The target is acylphosphatase from Neoptera.

Target sequence: MPKECSNAKLVVLEKESPTHSDEQSENTATMASREIIHVEFEVYGKVQGVFFRKNTVDQASKLKLKGWCMNTPSGTVKGAMEGDAASIREMKHWLANVGSKMSRIDKAEFRNEKSISTFTFPNFSVRH

Starting minibinder sequence: QRYREELRRELRRLRRLKRQGASREEGERQIRRIYRLRRRAAGGRISLYYYFLLAYYFFEVDDDEDDFEELVRYLIRVVEERRRQ

The predicted pose of the binder on its target:
């Protein structure tokens, strides 16, 4: 229960512990020093059968992004990507305007953009 | 029907040449063979785009079974759509 996990545990405090303060400080600094943008995408156009997924993996890996991409039954490529803001901006541009050599991109959509504290994916890969 | 099986057979041959590290000349010969097969099946001229798509596959991307099967399905669908016109 969210409210049961509650600031009420602050009430059960033992003595102030340097370890507790250090842990909070370390966690805060870690989160602040490693801002990660998470965003989901879908790309429309001639993007299946032309190695778009392969090139998305290669470009994302070059930019040190983590995530995934897959073909959809409707003929698009969708996925998610996570990384620093600069790399995410660069990947958005690539997905919207560049793509694989033999593709034609009609549009790219981006959804659910948010900051997260830790990566949720270990690498960038194709999902099936 | 016969075209689909022949196209698949010739595309798999192209994939074998790619996996074996065949020469540029061997690869180009097989690509031309596939392109001519598609021209015959389509009943006329088709875009050089499809020649260059096969060359891109053969020379520029790493082999991957899922990407290859997607290419095969795509190439078959394009000809079938053209024949309905």
């Amino acid at each position: 229960m969210p409210k049961e996990c509650s600031n009420a545990k602050l009430v059960v405090l033992e003595k102030e512990s340097p370890t507790h303060s250090d842990e909070q400080s370390e966690n805060t600094a870690t989160m602040a020093s490693r801002e990660i943008i998470h965003v989901e995408f879908e790309v429309y156009g001639k993007v299946q059968g032309v190695f778009f997924r392969k090139n998305t993996v290669d470009q994302a890996s070059k930019l040190k992004l983590k995530g995934w991409c897959m073909n959809t039954p409707s003929g698009t490529v969708k996925g998610a990507m996570e990384g620093d803001a600069a790399s995410i901006r660069e990947m958005k541009h690539w997905l919207a305007n560049v793509g694989s050599k033999m593709s034609r991109i009609d549009k790219a959509e981006f959804r659910n953009e948010k900051s997260i504290s830790t990566f949720t994916f270990p690498n960038f890969s194709v999902r099936h | 029907q016969r075209y689909r099986e022949e196209l698949r057979r010739e595309l798999r041959r192209l994939r074998r040449l790619k996996r074996q590290g065949a020469s540029r000349e061997e690869g180009e010969r097989q690509i031309r063979r596939i392109y001519r097969l598609r021209r015959r099946a389509a009943g006329g001229r088709i875009s050089l785009y499809y020649y260059f798509l096969l060359a891109y596959y053969f020379f520029e991307v790493d082999d991957d079974e899922d990407d290859f099967e997607e290419l095969v399905r795509y190439l078959i669908r394009v000809v079938e759509e053209r024949r309905r016109q």

Every structure and binding outcome here comes from computation, not from measurement.

## Candidate 1: L53Y

L53Y is predicted to weaken binding greatly. In the starting design, L53 on the binder's helix 3 rests against target V50, F51 and M102, a hydrophobic patch well suited to leucine. With tyrosine, the binder cannot be placed reliably, perhaps because the larger, stiffer side chain does not fit. The starting design remains the template, the best design so far, on which the next candidate is built.

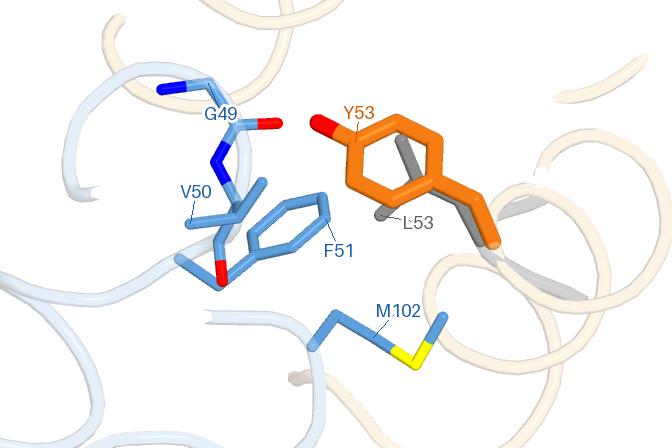
L53Y overlaid on the template's pose, with the old side chain gray, the new one orange, and target G49, V50, F51 and M102 blue. These views use one predicted model apiece and draw its polar contacts as dashes; a bond that most other predictions lack is treated as absent in the text.

## Candidate 2: R19L+F52D

With R19L+F52D, the complex is expected to be more stable. Binder position 19, on helix 1, makes no lasting contact with the target as either residue. Position 52, on helix 3, only grazes target M102 before and after. The contacts do not explain the gain, and neither change can take the credit alone. Both enter the template.

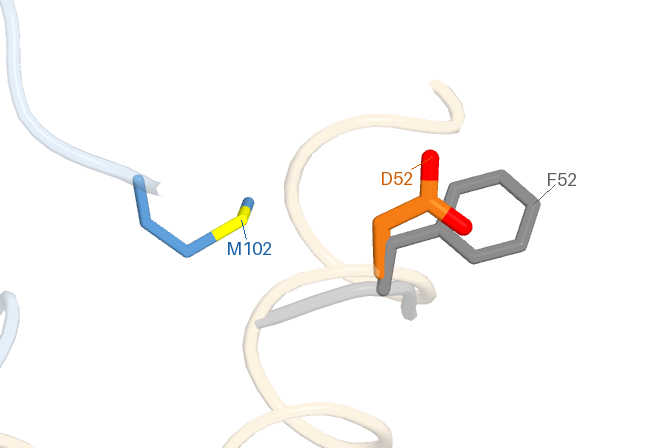
F52D beside target M102.

## Candidate 3: Y49W+E70Q

After Y49W+E70Q, modelled binding is on par with the template's. On helix 3, binder Y49 lies against target K46 and M102 and hydrogen-bonds to the M102 backbone, whereas tryptophan keeps only the M102 packing. On helix 4, binder E70 touches target Q48 and G49, hydrogen-bonds to the G49 backbone and N71, and forms a salt bridge with R53. Glutamine keeps only the N71 bond, while binder D66 picks up a salt bridge with target R53. That bridge may offset some losses, or the two changes may cancel. Neither is kept.

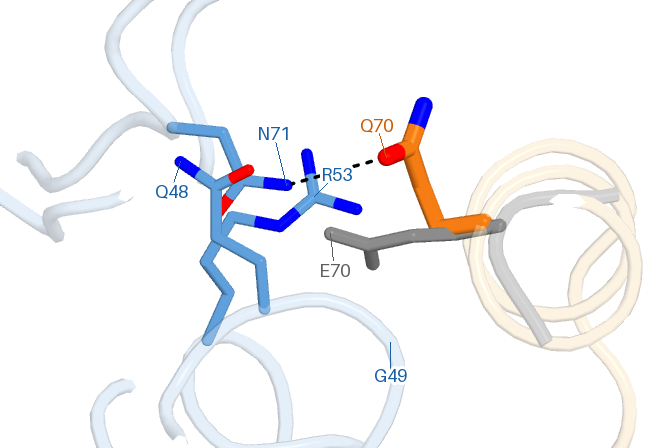
E70Q among target Q48, G49, R53 and N71.

## Candidate 4: Y74R

The Y74R change badly hurts predicted binding. In this template, binder Y74 on helix 4 lies against target G49. Arginine reaches further across the target, touching K46, G49 and V50 and hydrogen-bonding to the Q48 backbone, but it also brings a positive charge close to K46. Repulsion and the loss of the aromatic ring probably outweigh the added contacts, and Y74 stays.

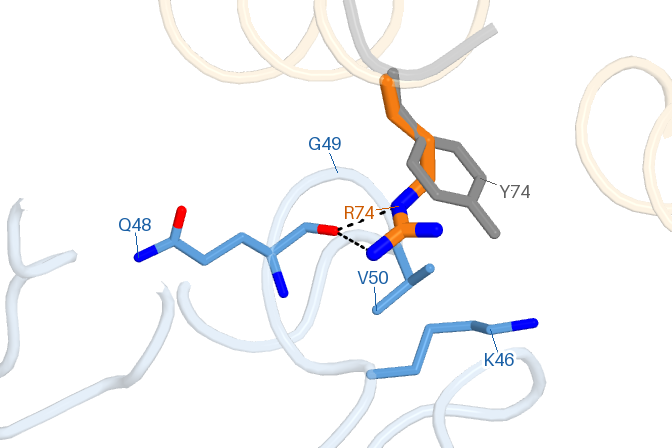
Y74R with target K46, Q48, G49 and V50.

## Candidate 5: E70S

E70S improves computed binding. Serine gives up the glutamate's packing and its salt bridge with target R53, but its hydroxyl preserves the hydrogen bonds to the target's G49 backbone and N71. Binder D66 again pairs with target R53. That pairing also appears in candidate 3 without a net gain, so the advantage may lie in a compact side chain that still makes the G49 bond, which glutamine loses. E70S joins the template.

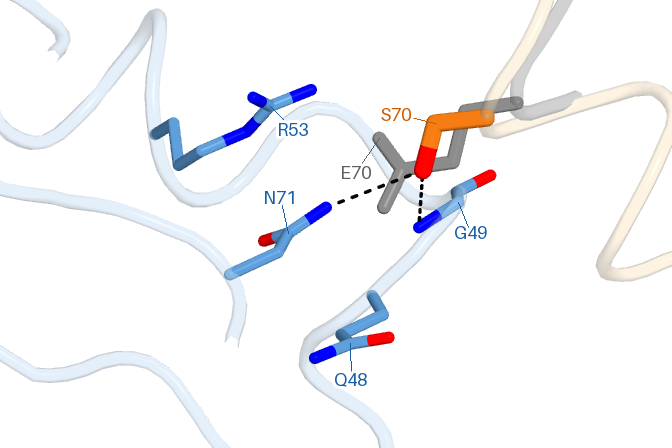
E70S among target Q48, G49, R53 and N71.

## Candidate 6: Y74I

If the binder acquires Y74I, the complex is predicted to be much less stable. Binder Y74 now spans target K46, G49 and V50. Isoleucine reaches only G49, and binder S70 loses its hydrogen bond to that residue's backbone. Hydrophobicity alone seems insufficient here: a broad, flat ring may both cover this surface and steady the neighbouring bond. The change is dropped.

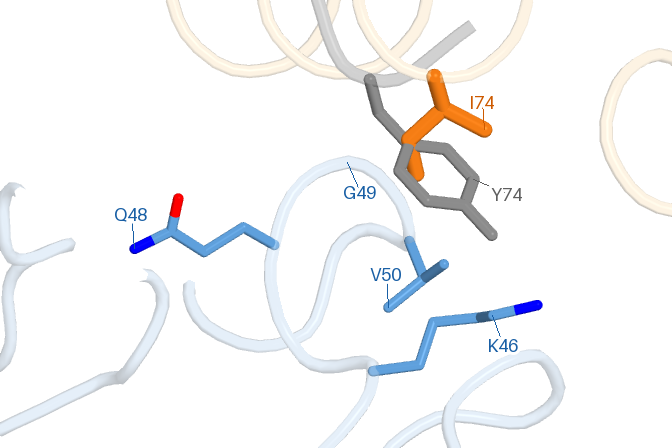
Y74I with target K46, Q48, G49 and V50.

## Candidate 7: Y49F+L53M

Predicted binding after Y49F+L53M is far worse than the template's. Phenylalanine lacks the hydroxyl that lets binder Y49 bond to the target M102 backbone, and methionine replaces the branched leucine facing target V50, F51 and M102. No dependable arrangement of the complex emerges, so the new contacts are unknown. Either change or both could be responsible, and neither is kept.

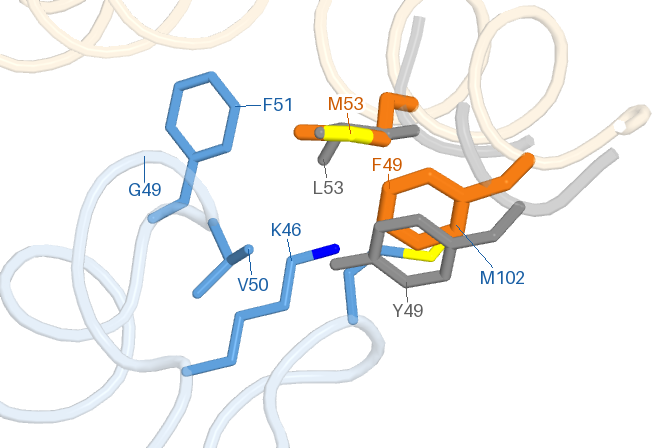
Y49F+L53M with target K46, G49, V50, F51 and M102.

## Candidate 8: D62K+Y74G

The D62K+Y74G pair severely hurts modelled binding. Binder D62, in a loop, only brushes target K54, and lysine would put a like charge nearby. Glycine removes the binder ring that covers target K46, G49 and V50, and also tends to loosen helices. The binder's placement becomes uncertain. The other results at position 74 make Y74G a plausible cause, although this pair cannot isolate it. The template stands.

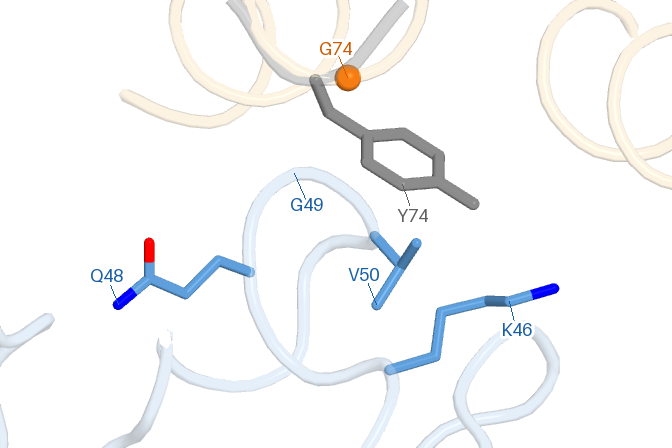
Y74G overlaid on the template's pose, with target K46, Q48, G49 and V50.

## Candidate 9: A41Y

A41Y has essentially no effect on predicted binding. Binder position 41 sits on helix 2, where neither alanine nor tyrosine consistently meets the target. The extra aromatic surface apparently has no partner, and the change is not kept.

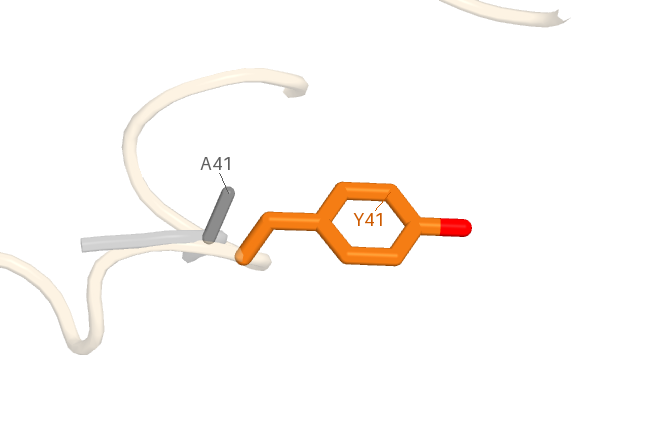
A41Y, with no target residue near enough to draw.

## Candidate 10: L48R

With L48R, the complex is expected to be about as stable as before. Binder L48 is on helix 3 next to Y49, yet neither it nor arginine holds a contact with the target. Consecutive helix residues point about 100 degrees apart, so sequence neighbours can have very different roles. The template keeps leucine.

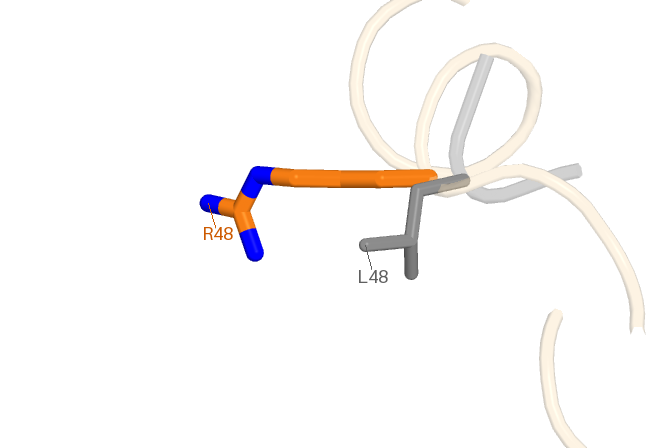
L48R, with no target residue close enough to show.

## Candidate 11: L53Y

Computed binding after L53Y, now tried on the updated template, is again far worse. Leucine still nestles against target V50, F51 and M102, and the tyrosine variant again yields no trustworthy placement. The changes adopted since candidate 1 do not seem to make this site more accommodating, so L53 stays.

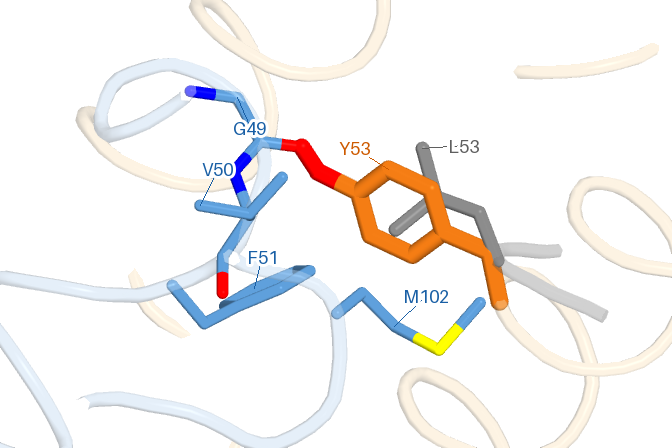
L53Y with target G49, V50, F51 and M102.

## Candidate 12: Y56F

The Y56F change hurts predicted binding. On helix 3, binder Y56 presses against target F51, K101 and M102 and hydrogen-bonds to target N55. Phenylalanine preserves the packing but loses the bond. Because the two side chains differ only by a hydroxyl, this is a fairly clean indication that the N55 bond contributes. Tyrosine is retained.

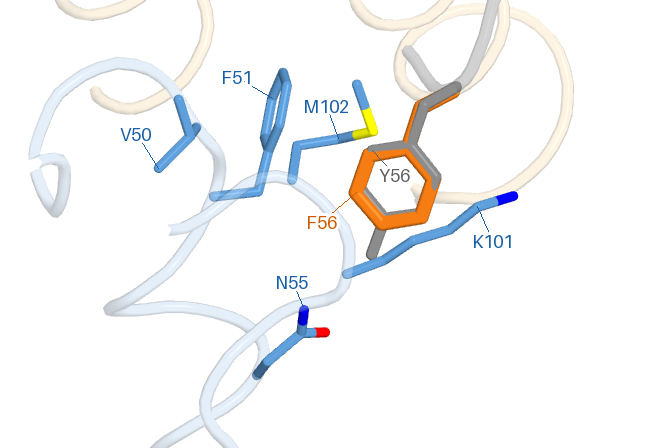
Y56F with target V50, F51, N55, K101 and M102.

## Candidate 13: E60Q

E60Q leaves modelled binding about the same. Binder E60, on helix 3, forms a salt bridge with target K101, which neutral glutamine scarcely reaches. The bridge seems to add little, as is common when water competes for charged groups. The template keeps E60.

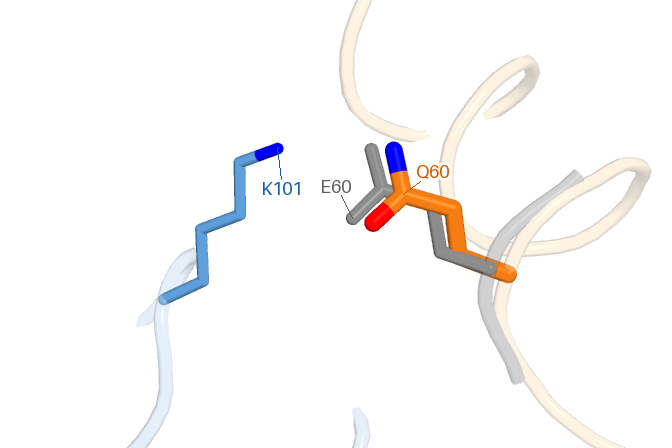
E60Q beside target K101.

## Candidate 14: L71M

Once the binder carries L71M, the complex is predicted to be more stable. At this helix 4 position, both leucine and methionine lean on target F51, so no new partner explains the gain. The flexible, unbranched methionine may simply settle more closely against the ring. L71M enters the template.

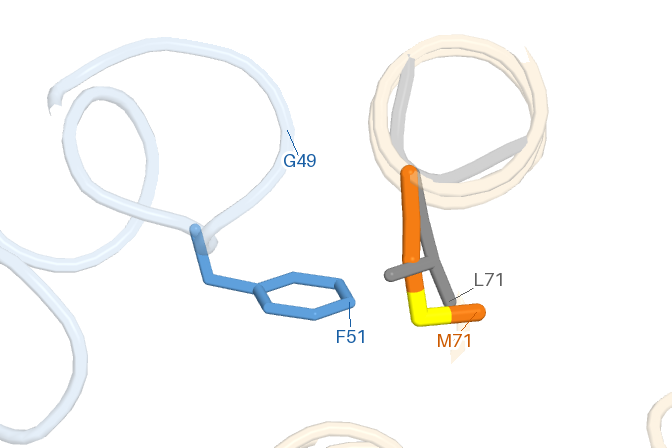
L71M beside target G49 and F51.

## Candidate 15: Y49N+V61Y

After Y49N+V61Y, predicted binding falls far below the template's. The short asparagine loses binder Y49's hold on target K46 and M102, while tyrosine at binder loop position 61 touches target F51 and K54, as valine does. Elsewhere, binder D52 gains packing against target M102, binder Y56 loses it, and binder E60 loses its bridge to target K101. The lost contacts suggest Y49N is costly, but the added bulk of V61Y could also shift the interface. Neither is kept.

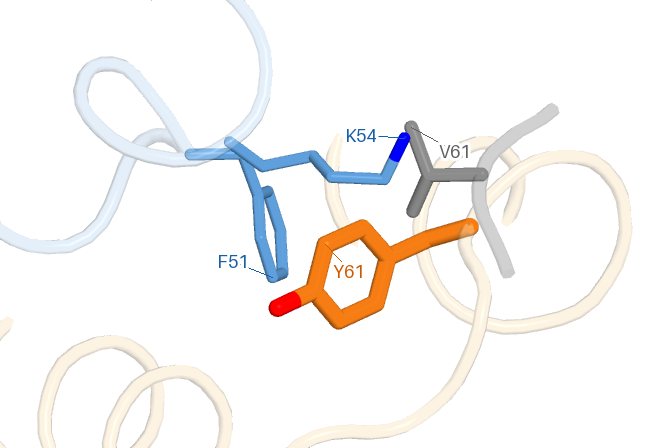
V61Y beside target F51 and K54.

## Candidate 16: Y49R+M71F

The Y49R+M71F pair sharply hurts computed binding. Arginine keeps the hydrogen bond to the target M102 backbone but loses tyrosine's packing against target K46 and M102. Binder Y56 also loses touch with M102. Phenylalanine at binder position 71 still meets target F51. The backbone bond may be insufficient without a ring at position 49, though a poor fit of F71 cannot be excluded. The template is unchanged.

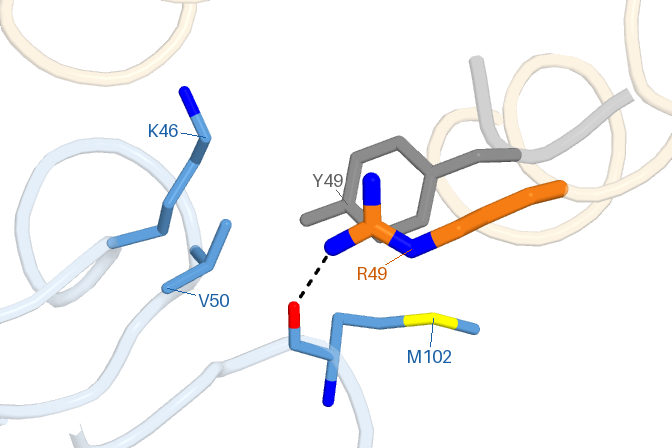
Y49R with target K46, V50 and M102.

## What this target wants from a binder

The best design is candidate 14, which carries R19L+F52D+E70S+L71M. Its interface is modelled with confidence, and it is predicted to bind far better than the starting design.

Final sequence: QRYREELRRELRRLRRLKLQGASREEGERQIRRIYRLRRRAAGGRISLYYYDLLAYYFFEVDDDEDDFESMVRYLIRVVEERRRQ

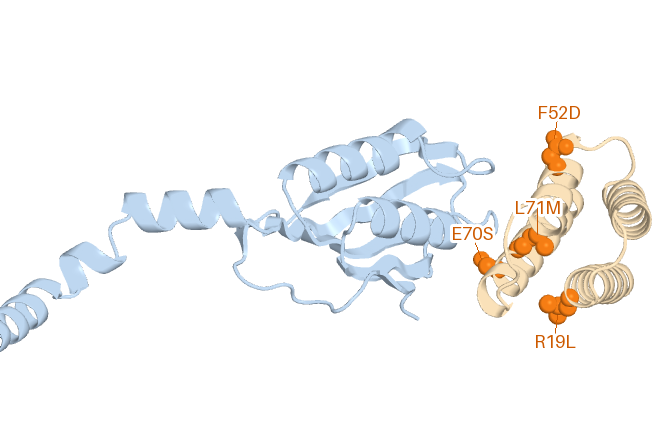
The whole final complex, with the target pale blue, the binder pale orange, and the side chains changed by R19L+F52D+E70S+L71M as orange spheres.

The predictions favor a binder that surrounds target F51 with close packing and extends onto target V50 and M102. Binder L53, Y56, Y57, V61, D67 and M71 all meet F51. Among the residues tried, the preferences are leucine at 53, flexible methionine at 71, and tyrosine at 56, where the hydroxyl reaches target N55.

Aromatic side chains are favored near target K46. Binder position 74 does best with tyrosine. Position 49 is safest as tyrosine too, and tryptophan may be tolerated, but every change there comes paired with another.

At binder position 70, the predictions favor a small hydrogen-bonding serine facing target G49 and N71, with binder D66 and D67 supplying negative charge to target R53. The charge at binder position 60 appears dispensable, and the changes tried at 41 and 48 make little difference. R19L+F52D is best kept as a pair, since its predicted benefit is unexplained.

On the binder, the predictions argue against tyrosine at 53, arginine or isoleucine at 74, and loss of the hydroxyl at 56. Less certainly, they also argue against giving up the ring at 49.